User: How does a small helical protein grip a surface where acidic and basic side chains crowd around scattered nonpolar patches? Burying a charge costs it its water, so the binder must offer something in return. My target is a bacterial SDR family oxidoreductase, and the minibinder has 84 residues.

Target: MASSRPPRIWRWRSGSGSWGIFRGRPRWTRWCCGRRRGSGRSIGVSEGGRASGAGDARPRRTALVTGATGGIGEAVARRLAADGFKVYAGGRRKGRLGRLAAEIGGVALPFDVTVEAEVKGARALVESGGARLDVLVNAAGVFDLAPVVETREETLGRNLAVNLAGVANVTRAFLPGMLEAASGLVINVGSVAGWRAFPDNAAYSASKYGLRGFHDVLLEELRGTGVRACLLEPGAVDTALWDPLDPDSAPHLPDRTEMLRPLDVARAVGFVAGLPRTVAVPLLRIERA

Starting binder: DAEEDLKDALMEEILRLGRKVLRWAYRNGKEAVYNEAVYQLQKLHNLRDDTPVEELRAFIAELKAFATANGVDPDAPESEDAAN

Modelled complex:
Amino acid sequence: MASSRPPRIWRWRSGSGSWGIFRGRPRWTRWCCGRRRGSGRSIGVSEGGRASGAGDARPRRTALVTGATGGIGEAVARRLAADGFKVYAGGRRKGRLGRLAAEIGGVALPFDVTVEAEVKGARALVESGGARLDVLVNAAGVFDLAPVVETREETLGRNLAVNLAGVANVTRAFLPGMLEAASGLVINVGSVAGWRAFPDNAAYSASKYGLRGFHDVLLEELRGTGVRACLLEPGAVDTALWDPLDPDSAPHLPDRTEMLRPLDVARAVGFVAGLPRTVAVPLLRIERA
Amino acid sequence: DAEEDLKDALMEEILRLGRKVLRWAYRNGKEAVYNEAVYQLQKLHNLRDDTPVEELRAFIAELKAFATANGVDPDAPESEDAAN
């Protein structure tokens, strides 16, 4: 008697084979020593004291947004462009990136966060543009639901590769320039699923809990460096990532009208990015009221 | 462009058929069918700009076969399921 299900057993195929999580000794002692020994207090650099035009002639501040063709990433890219940033729109969908970049006066930067060579190429392109990166927004992500007993190797591997190893890859590529300049901001887009358990979230939550761990270590290493980081943890956000799930027809899932909008996340990013360099927001949680 | 429009239409058809299967499986307590349908549909996130039209058509054919194998008429209007 034929089964009512497809007879195929699909094997895990991972993009994570190259996502070697950094295992070297932490460099935190060098970063701590780079805290400008002597005071730990910001030395007042008076623009008036040097007749400095330092900020006046500089190119626009630059931002890279990964996942810029996703709902959150696109809204973030548009918001930062509206705030006056030169935005590099990063992602895999070349056609969509090109259209977005044209609309916001930014730069399309096609690359896959899970492919280290492509990440290095993206860094080279940003740097060849004469810009140091002022803001990095790690918004690339995938979202796969399955019960634990159905969480296949490729599902887990895919979520870990994009949502965690990809963030590590991009951060590793761009953080050194920020540290050398003693200036920069890394915004990691987390999730409520990174600190609260929900059914069917095993792969996604593992990746977002892991991102929180990565981010907390990043915060400790950034102390005294002049570089800031923020973990932004939204509740459910109405994006195309929900399309395969049809949440409005699934009573166990939130309706789209009960979700945050991508614009709500973009406003939070704009708030953090607009703060004075002396102000940090290490963790920002937003949710539907 | 005509190819982009065709791909958009094929994507809309995949999502329409997917919703039909998910709603049917949920209403009928067919958890294994529901979970398999979710797994298959989530593969849509792997598609690229250069994915051939033929690959999208193959996806539709496979989803129709899956629906039929589970007693879901892939050609029935979607609104009939919502009216119940």

Model: The binder meets that surface with its first two helices. Every structure discussed here, and every gain, loss or tie, is a computational estimate rather than a measurement.

User: Take Q42V with H45K, in helix 2. Gln42 touches target Asp144 and hydrogen-bonds to the Leu145 backbone, while His45 contacts target Arg92, Leu241 and Pro244. Which binds more strongly, mutant or start?

Model: The start is predicted to be far stronger and remains the current lead. The mutant has no reliable pose. Valine cannot make glutamine's side-chain hydrogen bond, but either edit could be responsible.

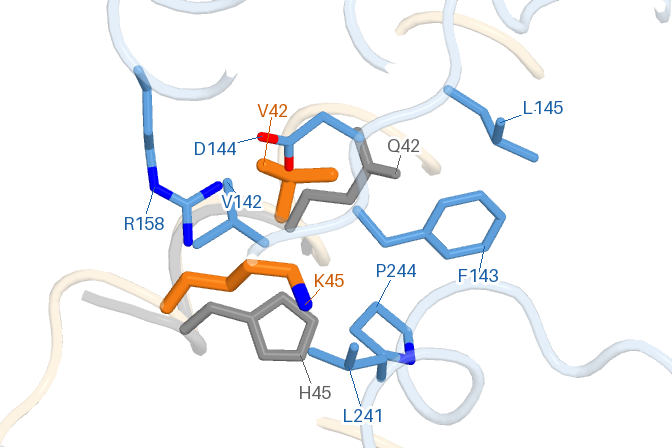
H45K and Q42V are overlaid on the earlier pose near target Asp144, Leu145 and Leu241, with old side chains gray, new ones orange and target residues blue. Each close-up shows one of several predicted models, with close polar atoms joined by dashes; the text counts only contacts that most of the models share.

User: Is complex formation favoured by A32Q with Q42N? Ala32, also in helix 2, has no steady contact, and Gln42 meets target Asp144 and Leu145.

Model: It is predicted to be disfavoured, and the binder's placement becomes uncertain. Asparagine keeps the amide but may fall short of the target backbone, though A32Q could also contribute.

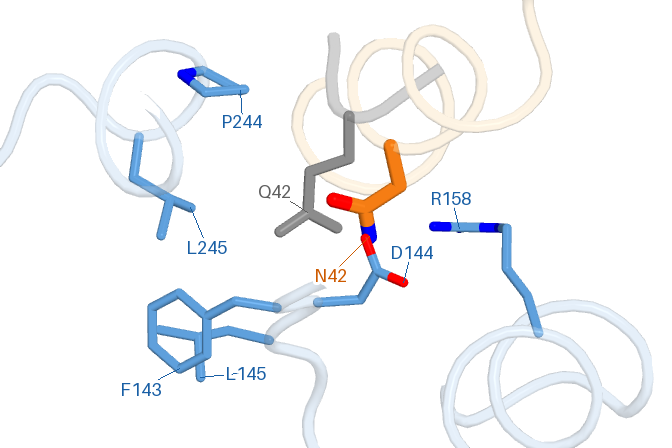
Q42N is shown with target Asp144, Leu145 and Pro244.

User: Ala69, in helix 3, makes no lasting target contact. Does A69L weaken binding?

Model: No, predicted binding looks unaffected, and the edit is not kept. The pose shifts, but leucine finds no steady partner either, which probably explains the tie.

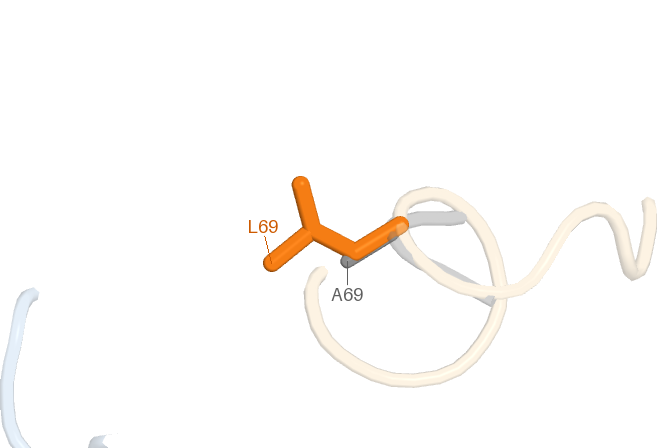
A69L is shown with the old binder overlaid on the new pose and no target residue close enough to draw.

User: His45 hydrogen-bonds to target Arg92 and the Leu241 backbone, and rests against Leu241 and Pro244. Does H45Q alone give the target a stronger partner?

Model: Yes, a stronger one by prediction, and it becomes the current lead. Gln45 keeps its backbone bond to target Arg92, touches Val142, and hydrogen-bonds to Asp144 and the Phe143 backbone. Binder Gln42 also gains a bond to target Asp144. A flexible amide may suit this loop's polar groups better than a ring does.

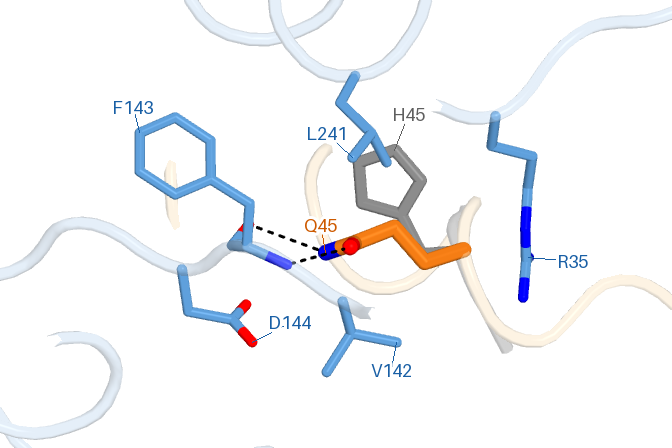
H45Q is shown near target Val142, Phe143 and Asp144, with the old binder overlaid on the new pose.

User: Asp49, in helix 2, forms a salt bridge with target Arg93 and contacts Lys94. How does D49E rank against the current lead?

Model: The lead is predicted to bind more strongly. Glu49 bonds to the backbone of target Lys94 and Gly95 but loses the salt bridge, and binder Tyr26 and Tyr34 leave target Phe22 as the pose shifts. The charge is unchanged, so the extra length is the likely problem.

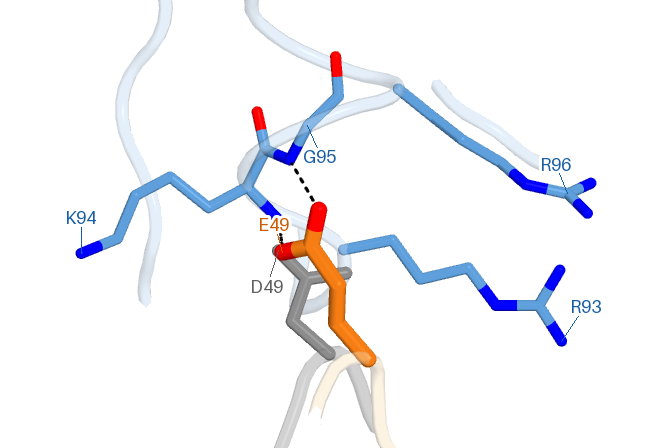
D49E is shown with target Arg93, Lys94 and Gly95.

User: Arg23, in helix 1, pairs with target Asp246 and bonds to Ser249, while Asn35, in helix 2, touches target Pro147. Do R23F and N35A favour the complex?

Model: They strongly disfavour it in the prediction, and no dependable pose emerges. Phenylalanine cannot replace arginine's salt bridge, a plausible cost, but the two edits are not separated.

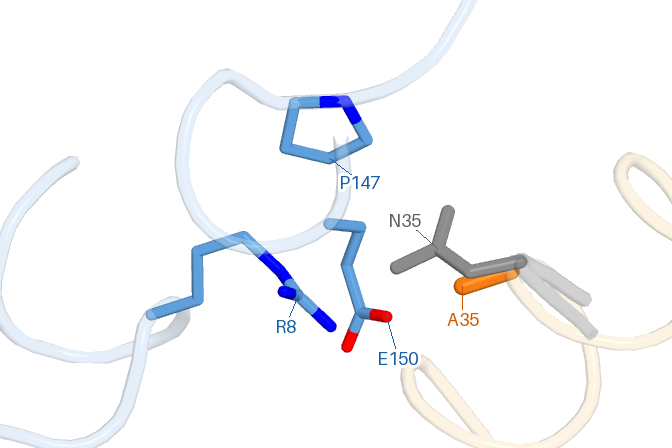
N35A is overlaid on the earlier pose beside target Pro147 and Glu150.

User: Asp8, in helix 1, only grazes target Arg96. Does D8N weaken binding?

Model: Yes, it is predicted to. Asn8 has no steady contact. Removing a negative charge near a basic patch may sacrifice longer-range attraction.

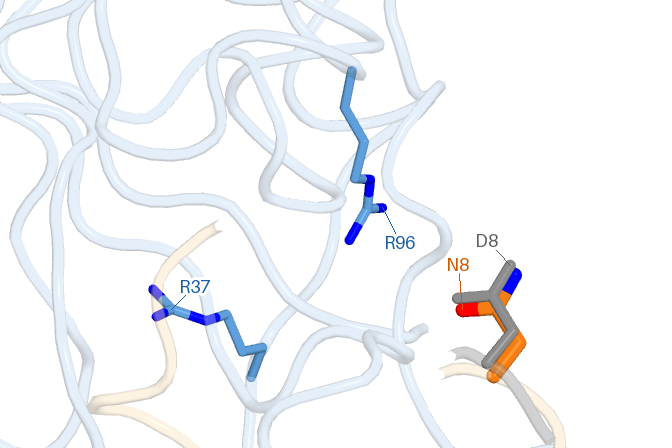
D8N is shown with target Arg37 and Arg96.

User: Glu31, in helix 2, has no regular target contact. Does E31K make a stronger partner?

Model: No, a weaker one, as modelled. Lys31 brushes target Trp12, and the shifted pose loses the tyrosine contacts with target Phe22 and binder Gln42's bond to target Asp144. The charge reversal may act indirectly.

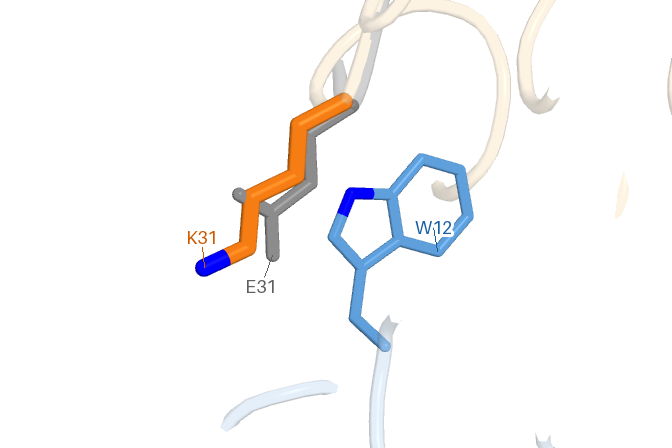
E31K is shown near target Trp12, with the old binder overlaid on the new pose.

User: Tyr39, in helix 2, lies against target Arg152 and bonds to Glu154, while Gln42 bonds to target Asp144 and Leu145. Rank Y39D with Q42F against the current lead.

Model: The lead is far stronger in predicted binding. The mutant cannot be placed reliably. Losing both tyrosine's broad ring and glutamine's hydrogen bonds probably costs too much, though each edit's share is unknown.

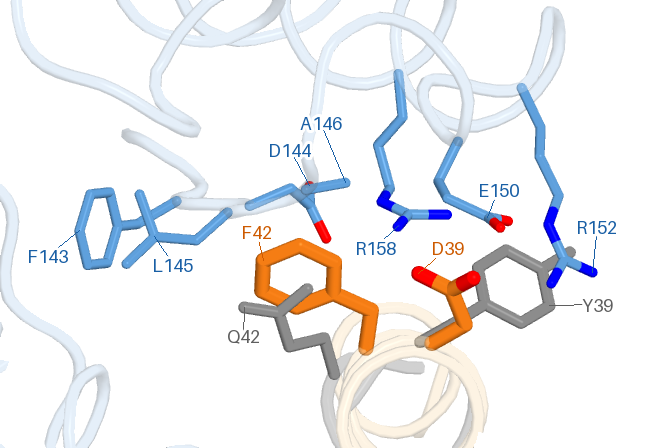
Q42F and Y39D are overlaid on the earlier pose near target Asp144, Leu145 and Arg152.

User: Leu15, in helix 1, touches target Asp243, and Gly29, in the following binder loop, has no steady contact. Is association favoured by L15K with G29F?

Model: It is computed to be heavily disfavoured, with no trustworthy pose. Lysine near an aspartate sounds attractive, but losing leucine's packing or glycine's freedom to turn may outweigh that.

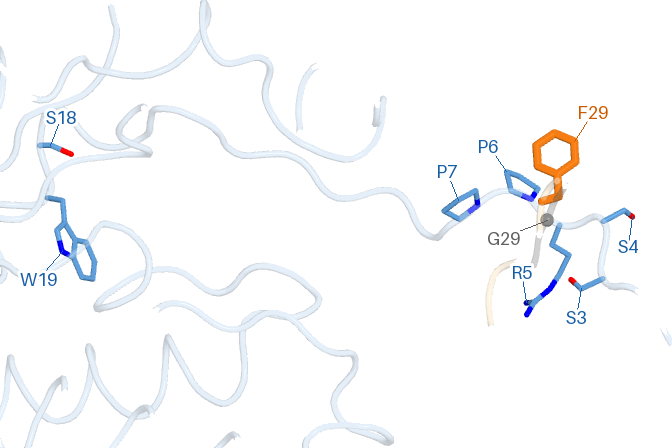
G29F is shown with target Arg5, Pro6 and Trp19.

User: Does G29L with N46S weaken binding? Gly29 lacks a steady partner, and Asn46, in helix 2, only skims target Arg92 and Arg158.

Model: Yes, predicted binding falls. Leu29 grazes target Trp10, and Ser46 skims the same arginines. The shifted pose even adds a salt bridge from binder Arg48 to target Asp112, so the contacts do not explain the loss.

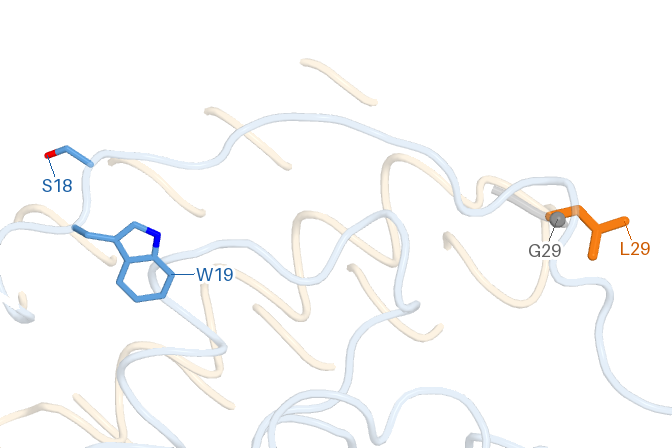
G29L is shown with target Ser18 and Trp19.

User: Does L15Y, replacing the leucine against target Asp243, give a stronger partner?

Model: No, it is expected to be weaker. Tyr15 touches target Asp243 and Pro244, and binder Glu31 gains a salt bridge with target Arg25. These added contacts leave the decline unexplained.

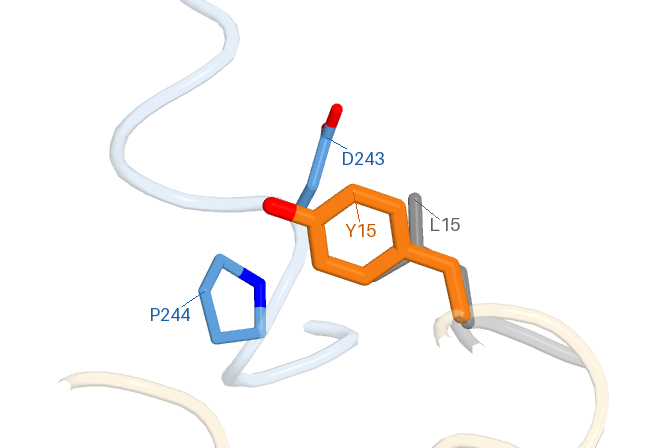
L15Y is shown with target Asp243 and Pro244.

User: Gln45 engages target Arg92, Val142, Phe143 and Asp144. Which binds more strongly, Q45A or the current lead?

Model: The lead, by prediction. Ala45 merely brushes target Pro244, the pose moves, and binder Gln42 loses its bond to target Asp144. This suggests that the amide's reach and hydrogen bonds matter.

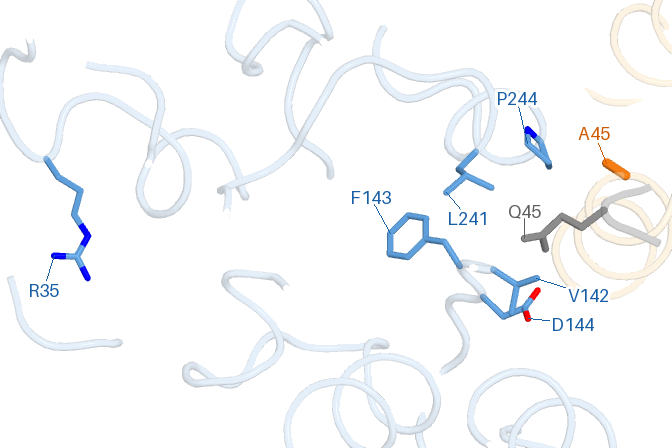
Q45A is shown with target Val142, Phe143, Asp144 and Pro244.

User: Asn46 makes only glancing contact with target Arg92 and Arg158. Is complex formation favoured or disfavoured by N46K?

Model: Favoured in the prediction, so N46K joins H45Q in the current lead. Lys46 forms a salt bridge with target Asp144, bonds to the Phe143 backbone, and lies against Val142 and Arg158. Its length probably delivers a positive charge where asparagine cannot reach. The pose shifts too, pairing binder Asp5 with target Arg99 while binder Gln42 and Gln45 lose their respective bonds to target Asp144 and Arg92.

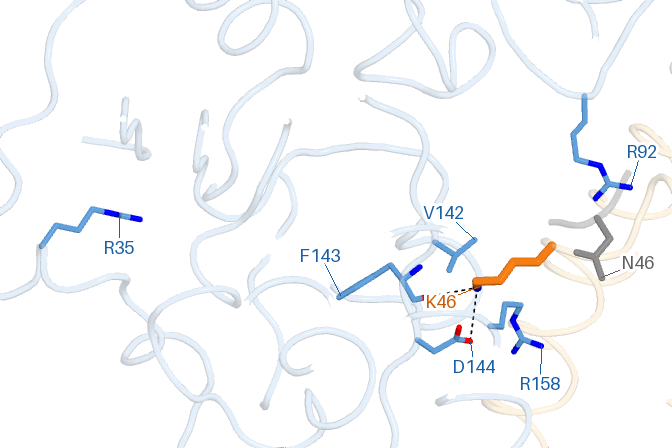
N46K is shown with target Val142, Phe143, Asp144 and Arg158.

User: In helix 1, Leu15 now touches target Asp243 and Pro244, and Tyr26 rests on target Ile21, Phe22 and Pro251. Does L15Y with Y26R weaken binding?

Model: No, predicted binding strengthens, and both edits are kept. Tyr15 retains leucine's partners, while Arg26 trades its packing for a hydrogen bond to the target's Ser249 backbone. The pose shifts, bringing binder Val21 and Ala37 onto target Trp10, but also binder Glu12 near the like-charged target Asp243. L15Y alone does worse on the earlier lead, which hints at Y26R, but the background differs, so neither earns sole credit.

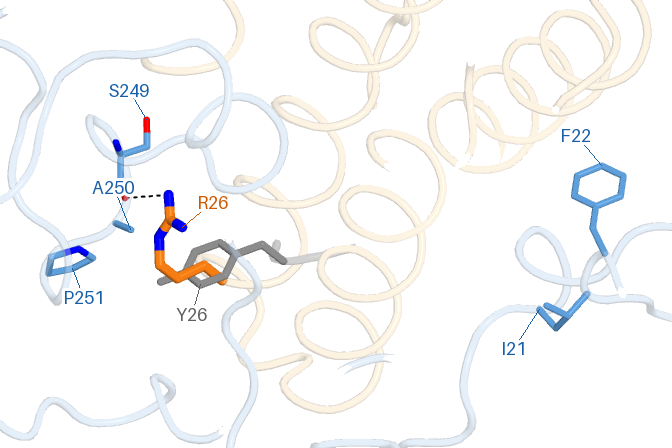
Y26R is shown with target Ile21, Phe22, Ser249 and Pro251.

User: Which design is best overall?

Model: The one carrying L15Y, Y26R, H45Q and N46K. It has a confidently modelled interface and is predicted to bind far better than the start.

Final binder: DAEEDLKDALMEEIYRLGRKVLRWARRNGKEAVYNEAVYQLQKLQKLRDDTPVEELRAFIAELKAFATANGVDPDAPESEDAAN

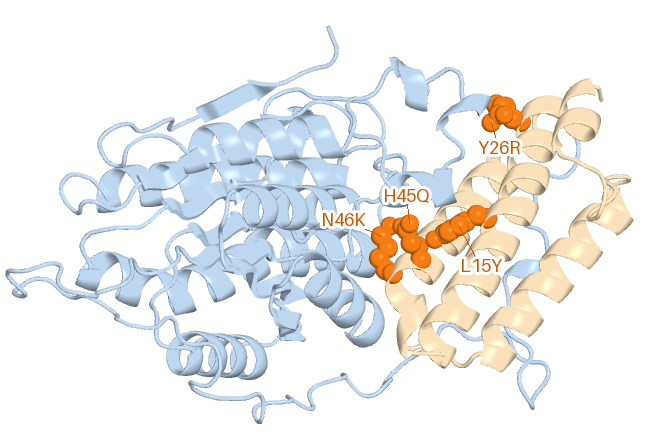
The final complex shows the target in pale blue, the binder in pale orange and the side chains that differ from the start as orange spheres.

User: What does this target want from a binder?

Model: The predictions favour long polar side chains on helix 2: Gln42 and Lys46 at the target's Asp144 loop, and Gln45, which ends up bonding to the target's Ala240 backbone. Acidic Asp8 and the short Asp49 suit the basic patch around target Arg93, while binder Arg23 and Arg26 serve target Asp246 and Ser249. Binder Tyr39 meets target Arg152 and Glu154, and nonpolar Val21, Leu22, Val38 and Leu41 cover target Trp10, Pro244 and Leu245.

They argue against trimming binder position 45 to alanine, lengthening Asp49, neutralising Asp8 or reversing Glu31's charge. Replacing binder Gln42, Gly29, Arg23 or Tyr39 also looks risky, though that evidence comes only from paired edits. Matching charge and reach appears to help more than simply adding contacts.